Scientist: The target is ribosomal RNA large subunit methyltransferase H from Beijerinckia indica subsp. indica: MRLQLIGIGRTKAGAERELTARYLERAGQAGRAIGFPSVELREIEESRARRGDERKAQEGKAIRALLQPASLIVAFDEHGRSIDSEGFADCLGQARDSGKAMMHFLIGGADGLEPALTESAAFVFAFGKMTWPHQLVRIMAAEQIYRAMTILGHHPYHRA

The starting design is an 87-residue minibinder: GEDEEISDEEFERVLEEMREIAEELFAGKDPELARYLRYYFPLFKEKAREARKKSRAKKSPIVWNRRFLQKLWANGSLSDEEDNFFR

Here is the predicted structure of the unmutated complex.
């Protein structure tokens, strides 16, 4: 099953870009032997519309254009369930075993995701009790994907 | 309550509480990610202090309470782009 992280906004050169890229590279290397042949990042430009609702709608349209048939959608949103690394890994493993071609991981921009995307997602997760900057959410999501690969592959990186 | 302007003392206490919540989330996480977030949060504190001073000098109608500080953090704006800052 292919894994694709879709983020709103281009990451500038720097620590955020490097950390995201590093975790996704590690996830790709760890995942190949266990049924995850690729992990990629797709960046979508933030909308320039004046209204927040309009920005989310335009960004949502661009996201939907990337979604593959027979895929699972995972959204990262402040109203989601607090992420549990073993539960998250189980979600990836079960989707792989059910024959899904791709899992998309969606991270909104400053205004969040279009509500229709979060409502149609198979899973909606959050990182703890506090809302996070979307640039940091991208890094944390990449780390969780890598961690899930290590859990499913029985590597000692993750500690319960 | 929670919709009212907070004192300078409470402002600093709320910033420290936000730091403590962030630290709790990263307990047992990858050390490299934890170090990055420990680097990032002091930059946010300084930006928040500067923004509050500017807001007061301009006599802005913005109410500096806990809810506003959490929104400021969530928007991730450390730039001079004030539109992102007050969204």
């Amino acid at each position: 099953m292919r894994l694709q992280l879709i983020g709103i906004g281009r990451t500038k050169a720097g620590a955020e870009r490097e950390l995201t890229a590093r975790y996704l590279e590690r996830a790709g290397q760890a995942g190949r032997a266990i049924g995850f042949p690729s992990v990629e990042l797709r960046e979508i430009e933030e909308s320039r519309a004046r209204r927040g609702d309009e920005r989310k709608a335009q960004e949502g349209k661009a996201i939907r254009a990337l979604l593959q048939p027979a895929s699972l959608i995972v959204a990262f949103d402040e109203h989601g369930r607090s992420i549990d690394s073993e539960g998250f890994a189980d979600c990836l493993g079960q989707a792989r075993d059910s024959g899904k071609a791709m899992m998309h991981f969606l991270i909104g921009g400053a205004d969040g995701l279009e509500p229709a995307l979060t409502e149609s997602a198979a899973f909606v997760f959050a990182f703890g009790k506090m809302t996070w900057p979307h640039q940091l959410v991208r890094i944390m999501a990449a780390e969780q994907i890598y961690r899930a690969m290590t859990i499913l592959g029985h590597h000692p990186y993750h500690r319960a | 309550g929670e919709d009212e302007e907070i004192s300078d003392e409470e402002f600093e206490r709320v910033l420290e509480e936000m730091r403590e919540i962030a630290e709790e989330l990263f307990a047992g996480k990858d050390p490299e990610l934890a170090r990055y977030l420990r680097y990032y949060f002091p930059l946010f504190k300084e930006k928040a202090r500067e923004a509050r001073k500017k807001s007061r000098a301009k006599k802005s109608p913005i109410v500096w309470n806990r809810r506003f500080l959490q929104k400021l953090w969530a928007n991730g704006s450390l730039s001079d782009e004030e539109d992102n800052f007050f969204r």

How does it sit?

Colleague: Its first and third helices pack around the target's Met130 and Trp132, while its second lies against the target's Leu19, Leu136 and Ile139. All structures and binding changes here are computed, not measured.

Scientist: The binder's Met18, in the first helix, rests on the target's Met130. Does binding get worse or better with M18V?

Colleague: Worse, most likely. The mutant has no reliable pose. Valine may be too short to reach, and it suits helices less well.

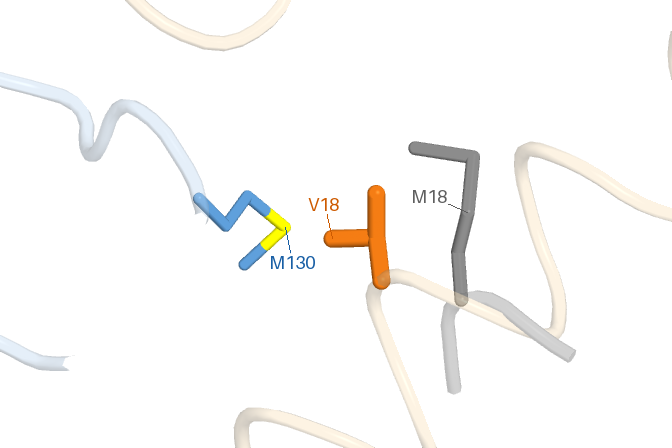
M18V beside the target's Met130, with the old side chain gray, the new one orange and target residues blue. These views use one predicted model apiece and draw its polar contacts as dashes; only those that persist from model to model count as bonds in the text.

Scientist: Leu25, in the same helix, touches the target's Phe127 and Trp132. Quick check on L25F: gain, loss or wash?

Colleague: A predicted wash. The ring also reaches the target's Gly128 and Met140, so there seems to be room, but no benefit.

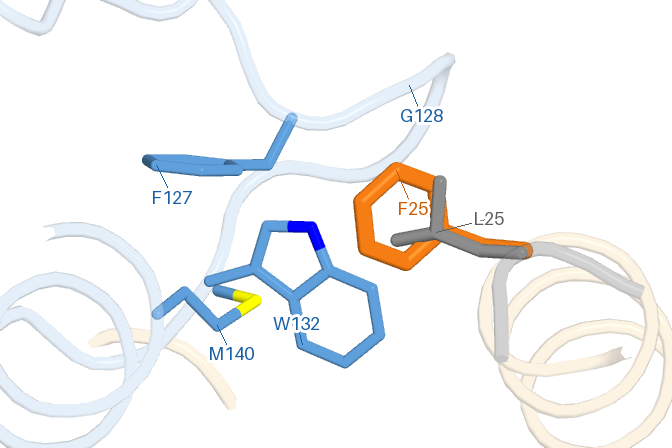
L25F with the target's Phe127, Gly128, Trp132 and Met140.

Scientist: Ala74, in the third helix, sits against the target's Thr131. Weaker or stronger with A74V?

Colleague: Much weaker, by prediction, with no convincing pose. Valine branches next to the backbone, which may crowd this spot or strain the helix.

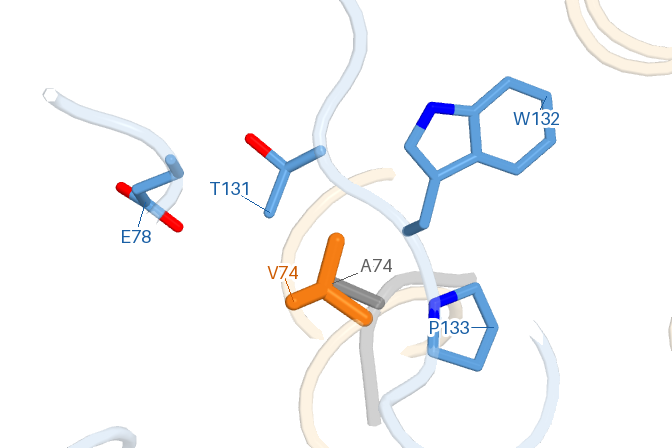
A74V with the target's Glu78, Thr131, Trp132 and Pro133.

Scientist: The binder's loop residue Lys29 only grazes the target's Gln144 and Arg147. Does K29N improve binding?

Colleague: No, it is predicted to make it worse. Asparagine just brushes the target's Glu143 and Arg147, and probably offers less nonpolar surface than lysine's long chain.

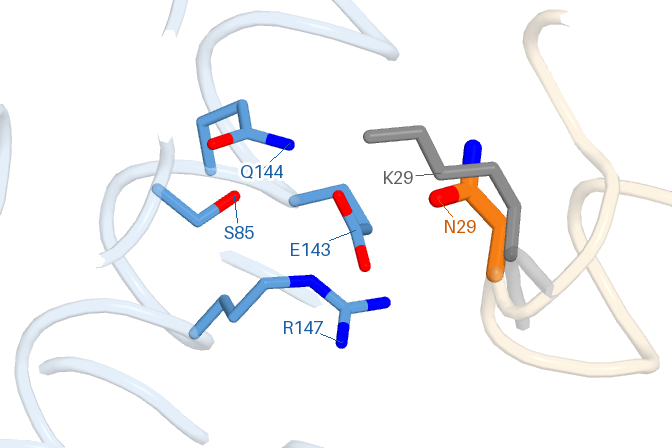
K29N with the target's Ser85, Glu143, Gln144 and Arg147.

Scientist: And replacing that same loosely placed lysine with K29F, worse or better?

Colleague: Better, most likely, and this mutant becomes the parent. The ring nestles against the target's Phe127, Met140, Glu143 and Gln144, apparently covering a partly hydrophobic patch. The binder's Asp30 also gains a backbone hydrogen bond to that Glu143.

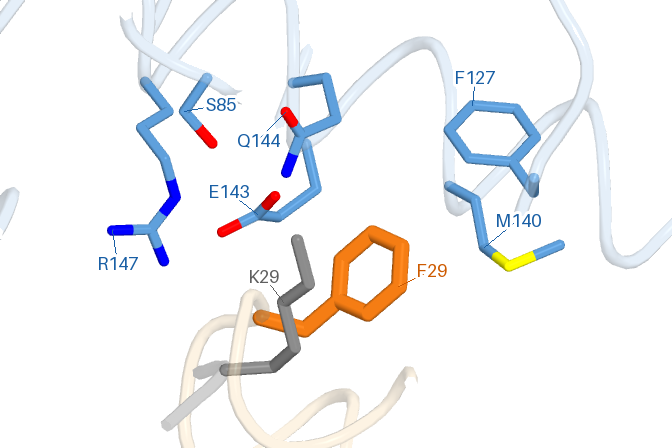
K29F with the target's Ser85, Phe127, Met140, Glu143, Gln144 and Arg147.

Scientist: Asp83, in the binder's tail, has no lasting target contact. D83N: gain, loss or wash?

Colleague: A wash in the predictions. Asparagine finds no steady partner either, so the charge seems unimportant in this parent.

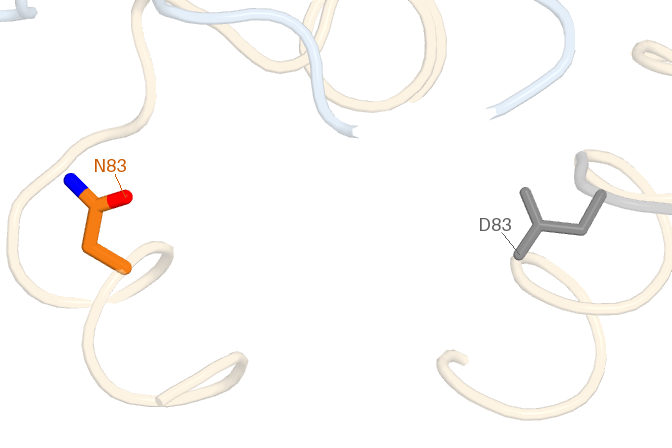
D83N, with the old binder superimposed on the new pose and no target residue near enough to draw.

Scientist: Phe26, in the first helix, leans on the target's Trp132. Glu32, in the second, touches the target's Leu19 and forms a salt bridge with its Arg22. Weaker or stronger with F26H plus E32D?

Colleague: Predicted to be far weaker. Histidine hardly meets the tryptophan, and aspartate keeps the salt bridge but loses the leucine. Lost hydrophobic packing is a plausible cause, though neither substitution can be singled out.

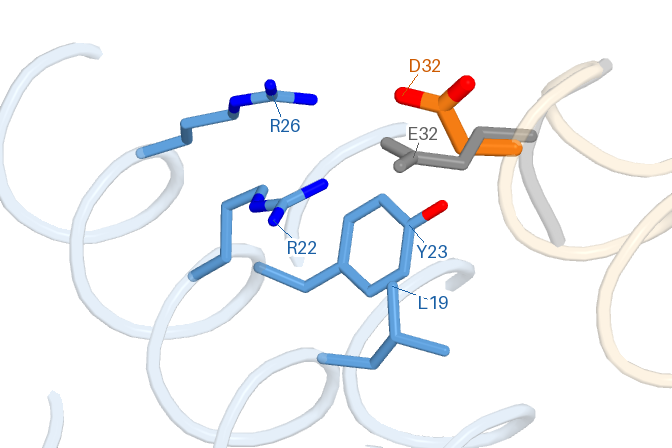
E32D with the target's Leu19, Arg22, Tyr23 and Arg26.

Scientist: The tail's Phe86 has no consistent contact with the target. Does F86Y improve binding?

Colleague: No, it's predicted to be roughly neutral. Tyrosine also stays unengaged, presumably leaving its hydroxyl in solvent.

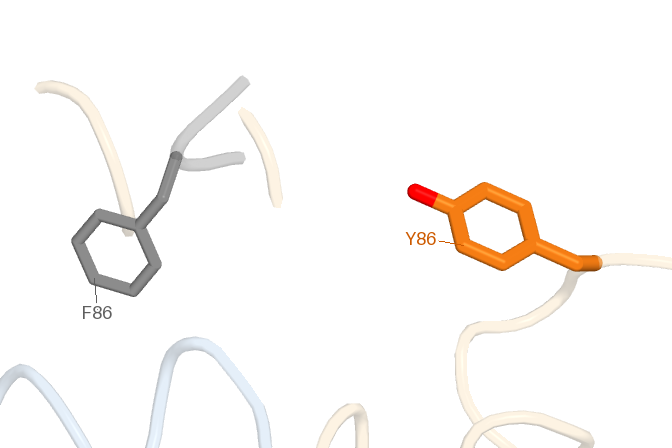
F86Y, with the old binder overlaid on the new pose and no target residue within drawing range.

Scientist: Back to Leu25, on the target's Phe127 and Trp132, and Ala74, on its Thr131. Worse or better with L25F and A74D together?

Colleague: Most likely neither, so the parent stays. Phenylalanine again adds the target's Gly128 and Met140, while the binder's Asp74 and Gln70 both hydrogen-bond to the target's Thr131. Aspartate is tolerated in this pairing, suggesting that valine's trouble is its shape or nonpolarity more than its size.

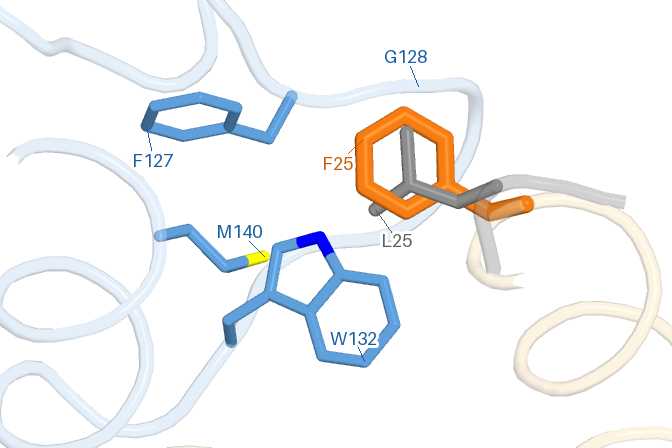
L25F, from the double mutant, with the target's Phe127, Gly128, Trp132 and Met140.

Scientist: The parent's Glu32 touches the target's Leu19 and pairs with its Arg22, while Gln70, in the third helix, has no steady contact. E32L with Q70H: gain, loss or wash?

Colleague: A predicted gain, and both carry forward. Leucine gives up the salt bridge but stays on the target's Leu19, and histidine packs against its Met130. The binder's Asp83 now settles on the target's Gly14 and Ala15, hydrogen-bonding to the latter's backbone. Either substitution could be responsible, but the salt bridge looks dispensable.

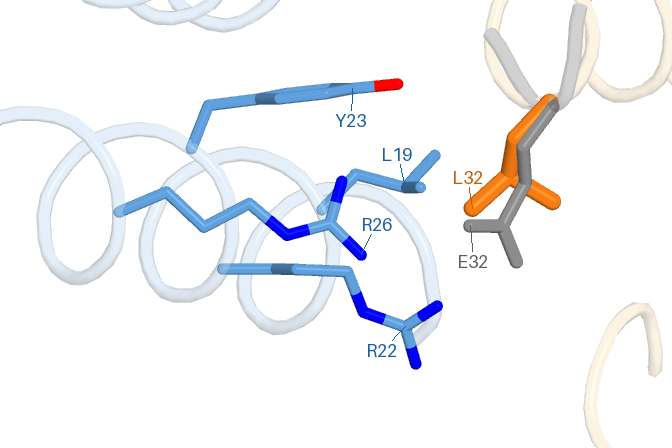
E32L with the target's Leu19, Arg22, Tyr23 and Arg26.

Scientist: The tail's Asp80 now makes a salt bridge with the target's Lys12. Weaker or stronger with D80E?

Colleague: Weaker, as modelled. Glutamate pairs with the target's Arg50 instead. The binder's Asp83 loses its contact with the target's Gly14 and its hydrogen bond, and the binder's Tyr36 leaves the target's Ile139. The longer side chain may pull the tail out of place.

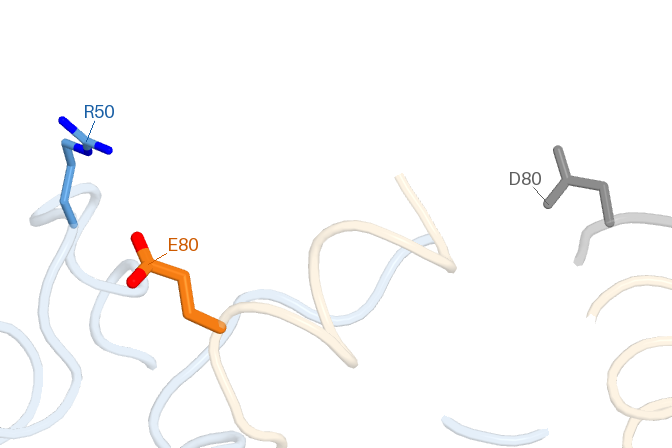
D80E with the target's Arg50, the old binder superimposed on the new pose.

Scientist: Lys45, in the second helix, has no stable target contact. Does K45E improve binding?

Colleague: No, predicted binding worsens. Glutamate has no such contact either, yet the binder's Tyr36 slips off the target's Ile139, and the binder's Asp83 and Phe85 stop packing on the target's Ala15. Nothing at the substituted position explains this.

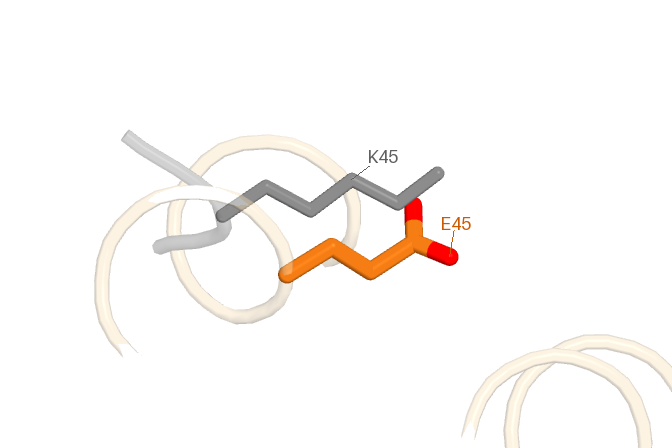
K45E, with no target residue close enough to draw.

Scientist: The binder's Phe29 lies against the target's Phe127, Met140, Glu143 and Gln144. Worse or better with F29N?

Colleague: Far worse, most likely, and no dependable pose emerges. Like the lysine substitutions, this suggests the patch prefers a large nonpolar side chain to a small polar one.

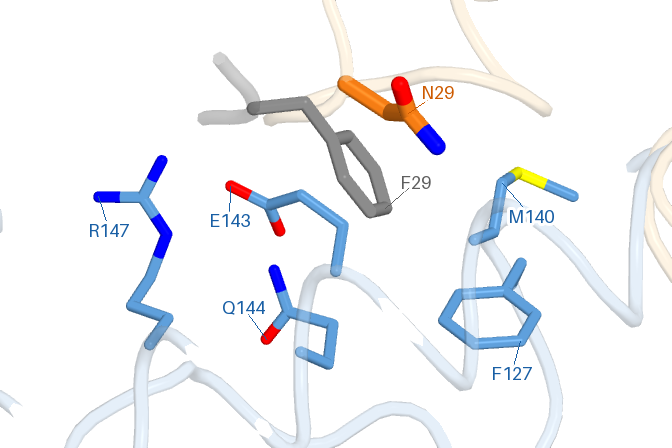
F29N overlaid on the parent's pose, with the target's Phe127, Met140, Glu143, Gln144 and Arg147.

Scientist: Tyr36, in the second helix, spans the target's Ala15, Glu16, Leu19, Leu136 and Ile139, hydrogen-bonding to Glu16. Y36L: gain, loss or wash?

Colleague: An expected loss. Leucine merely skims the target's Leu136, and the binder's Asp30, Leu33 and Tyr40 lose packing too. Hydrophobicity alone seems insufficient without tyrosine's reach and hydroxyl.

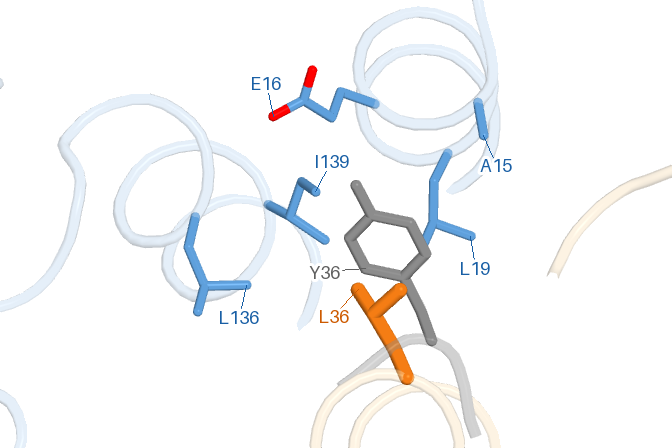
Y36L with the target's Ala15, Glu16, Leu19, Leu136 and Ile139.

Scientist: Gly76, in the loop after the third helix, lightly touches the target's Pro133 and Gln135. Weaker or stronger with G76F?

Colleague: Stronger, by prediction, and it is kept. The new residue's backbone hydrogen-bonds to the target's Gln135, as does the binder's Tyr40. The binder's Asp30 gains a salt bridge with the target's Arg26, though the binder's Asp83 stops packing on the target's Ala15. The ring shows no packing against the target, so replacing flexible glycine may help by steadying the loop.

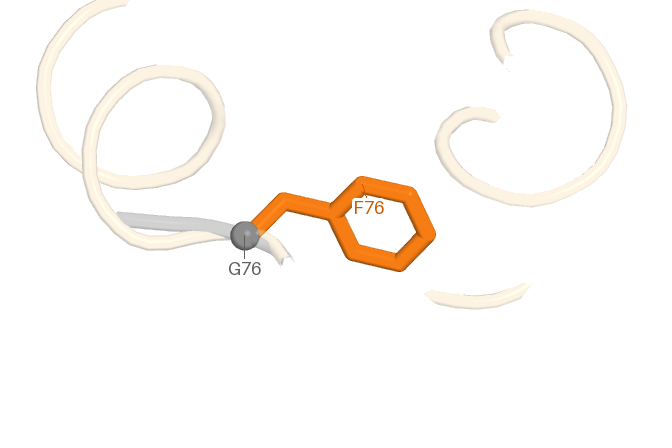
G76F, with no target residue near enough to show.

Scientist: Which design is best overall?

Colleague: The one with K29F, E32L, Q70H and G76F, predicted to bind far better than the start, with a confidently modelled interface: GEDEEISDEEFERVLEEMREIAEELFAGFDPLLARYLRYYFPLFKEKAREARKKSRAKKSPIVWNRRFLHKLWANFSLSDEEDNFFR

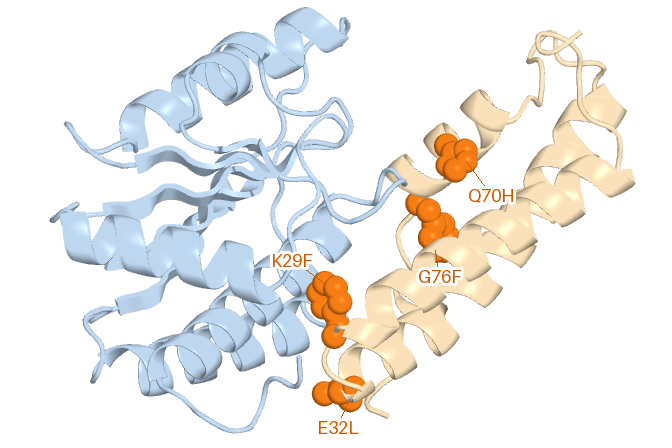
The final complex, with the target pale blue, the binder pale orange and side chains that differ from the start as orange spheres.

Scientist: So what does this target want?

Colleague: The predictions favor broad hydrophobic cover of the target's Phe127, Met130, Trp132 and Met140, supplied by the binder's Met18, Leu25, Phe26, Phe29 and Trp73, the last untested. They also favor the binder's Tyr36 reaching the target's Glu16, and a short acid at binder position 80 for the target's Lys12. Leu32 and His70 are favored as a pair, and phenylalanine over glycine at 76.

On the binder, they argue against valine at 18 or 74, asparagine at 29, leucine at 36, glutamate at 45 or 80, and His26 combined with Asp32. Extra contacts alone, as with Phe25, need not improve predicted binding.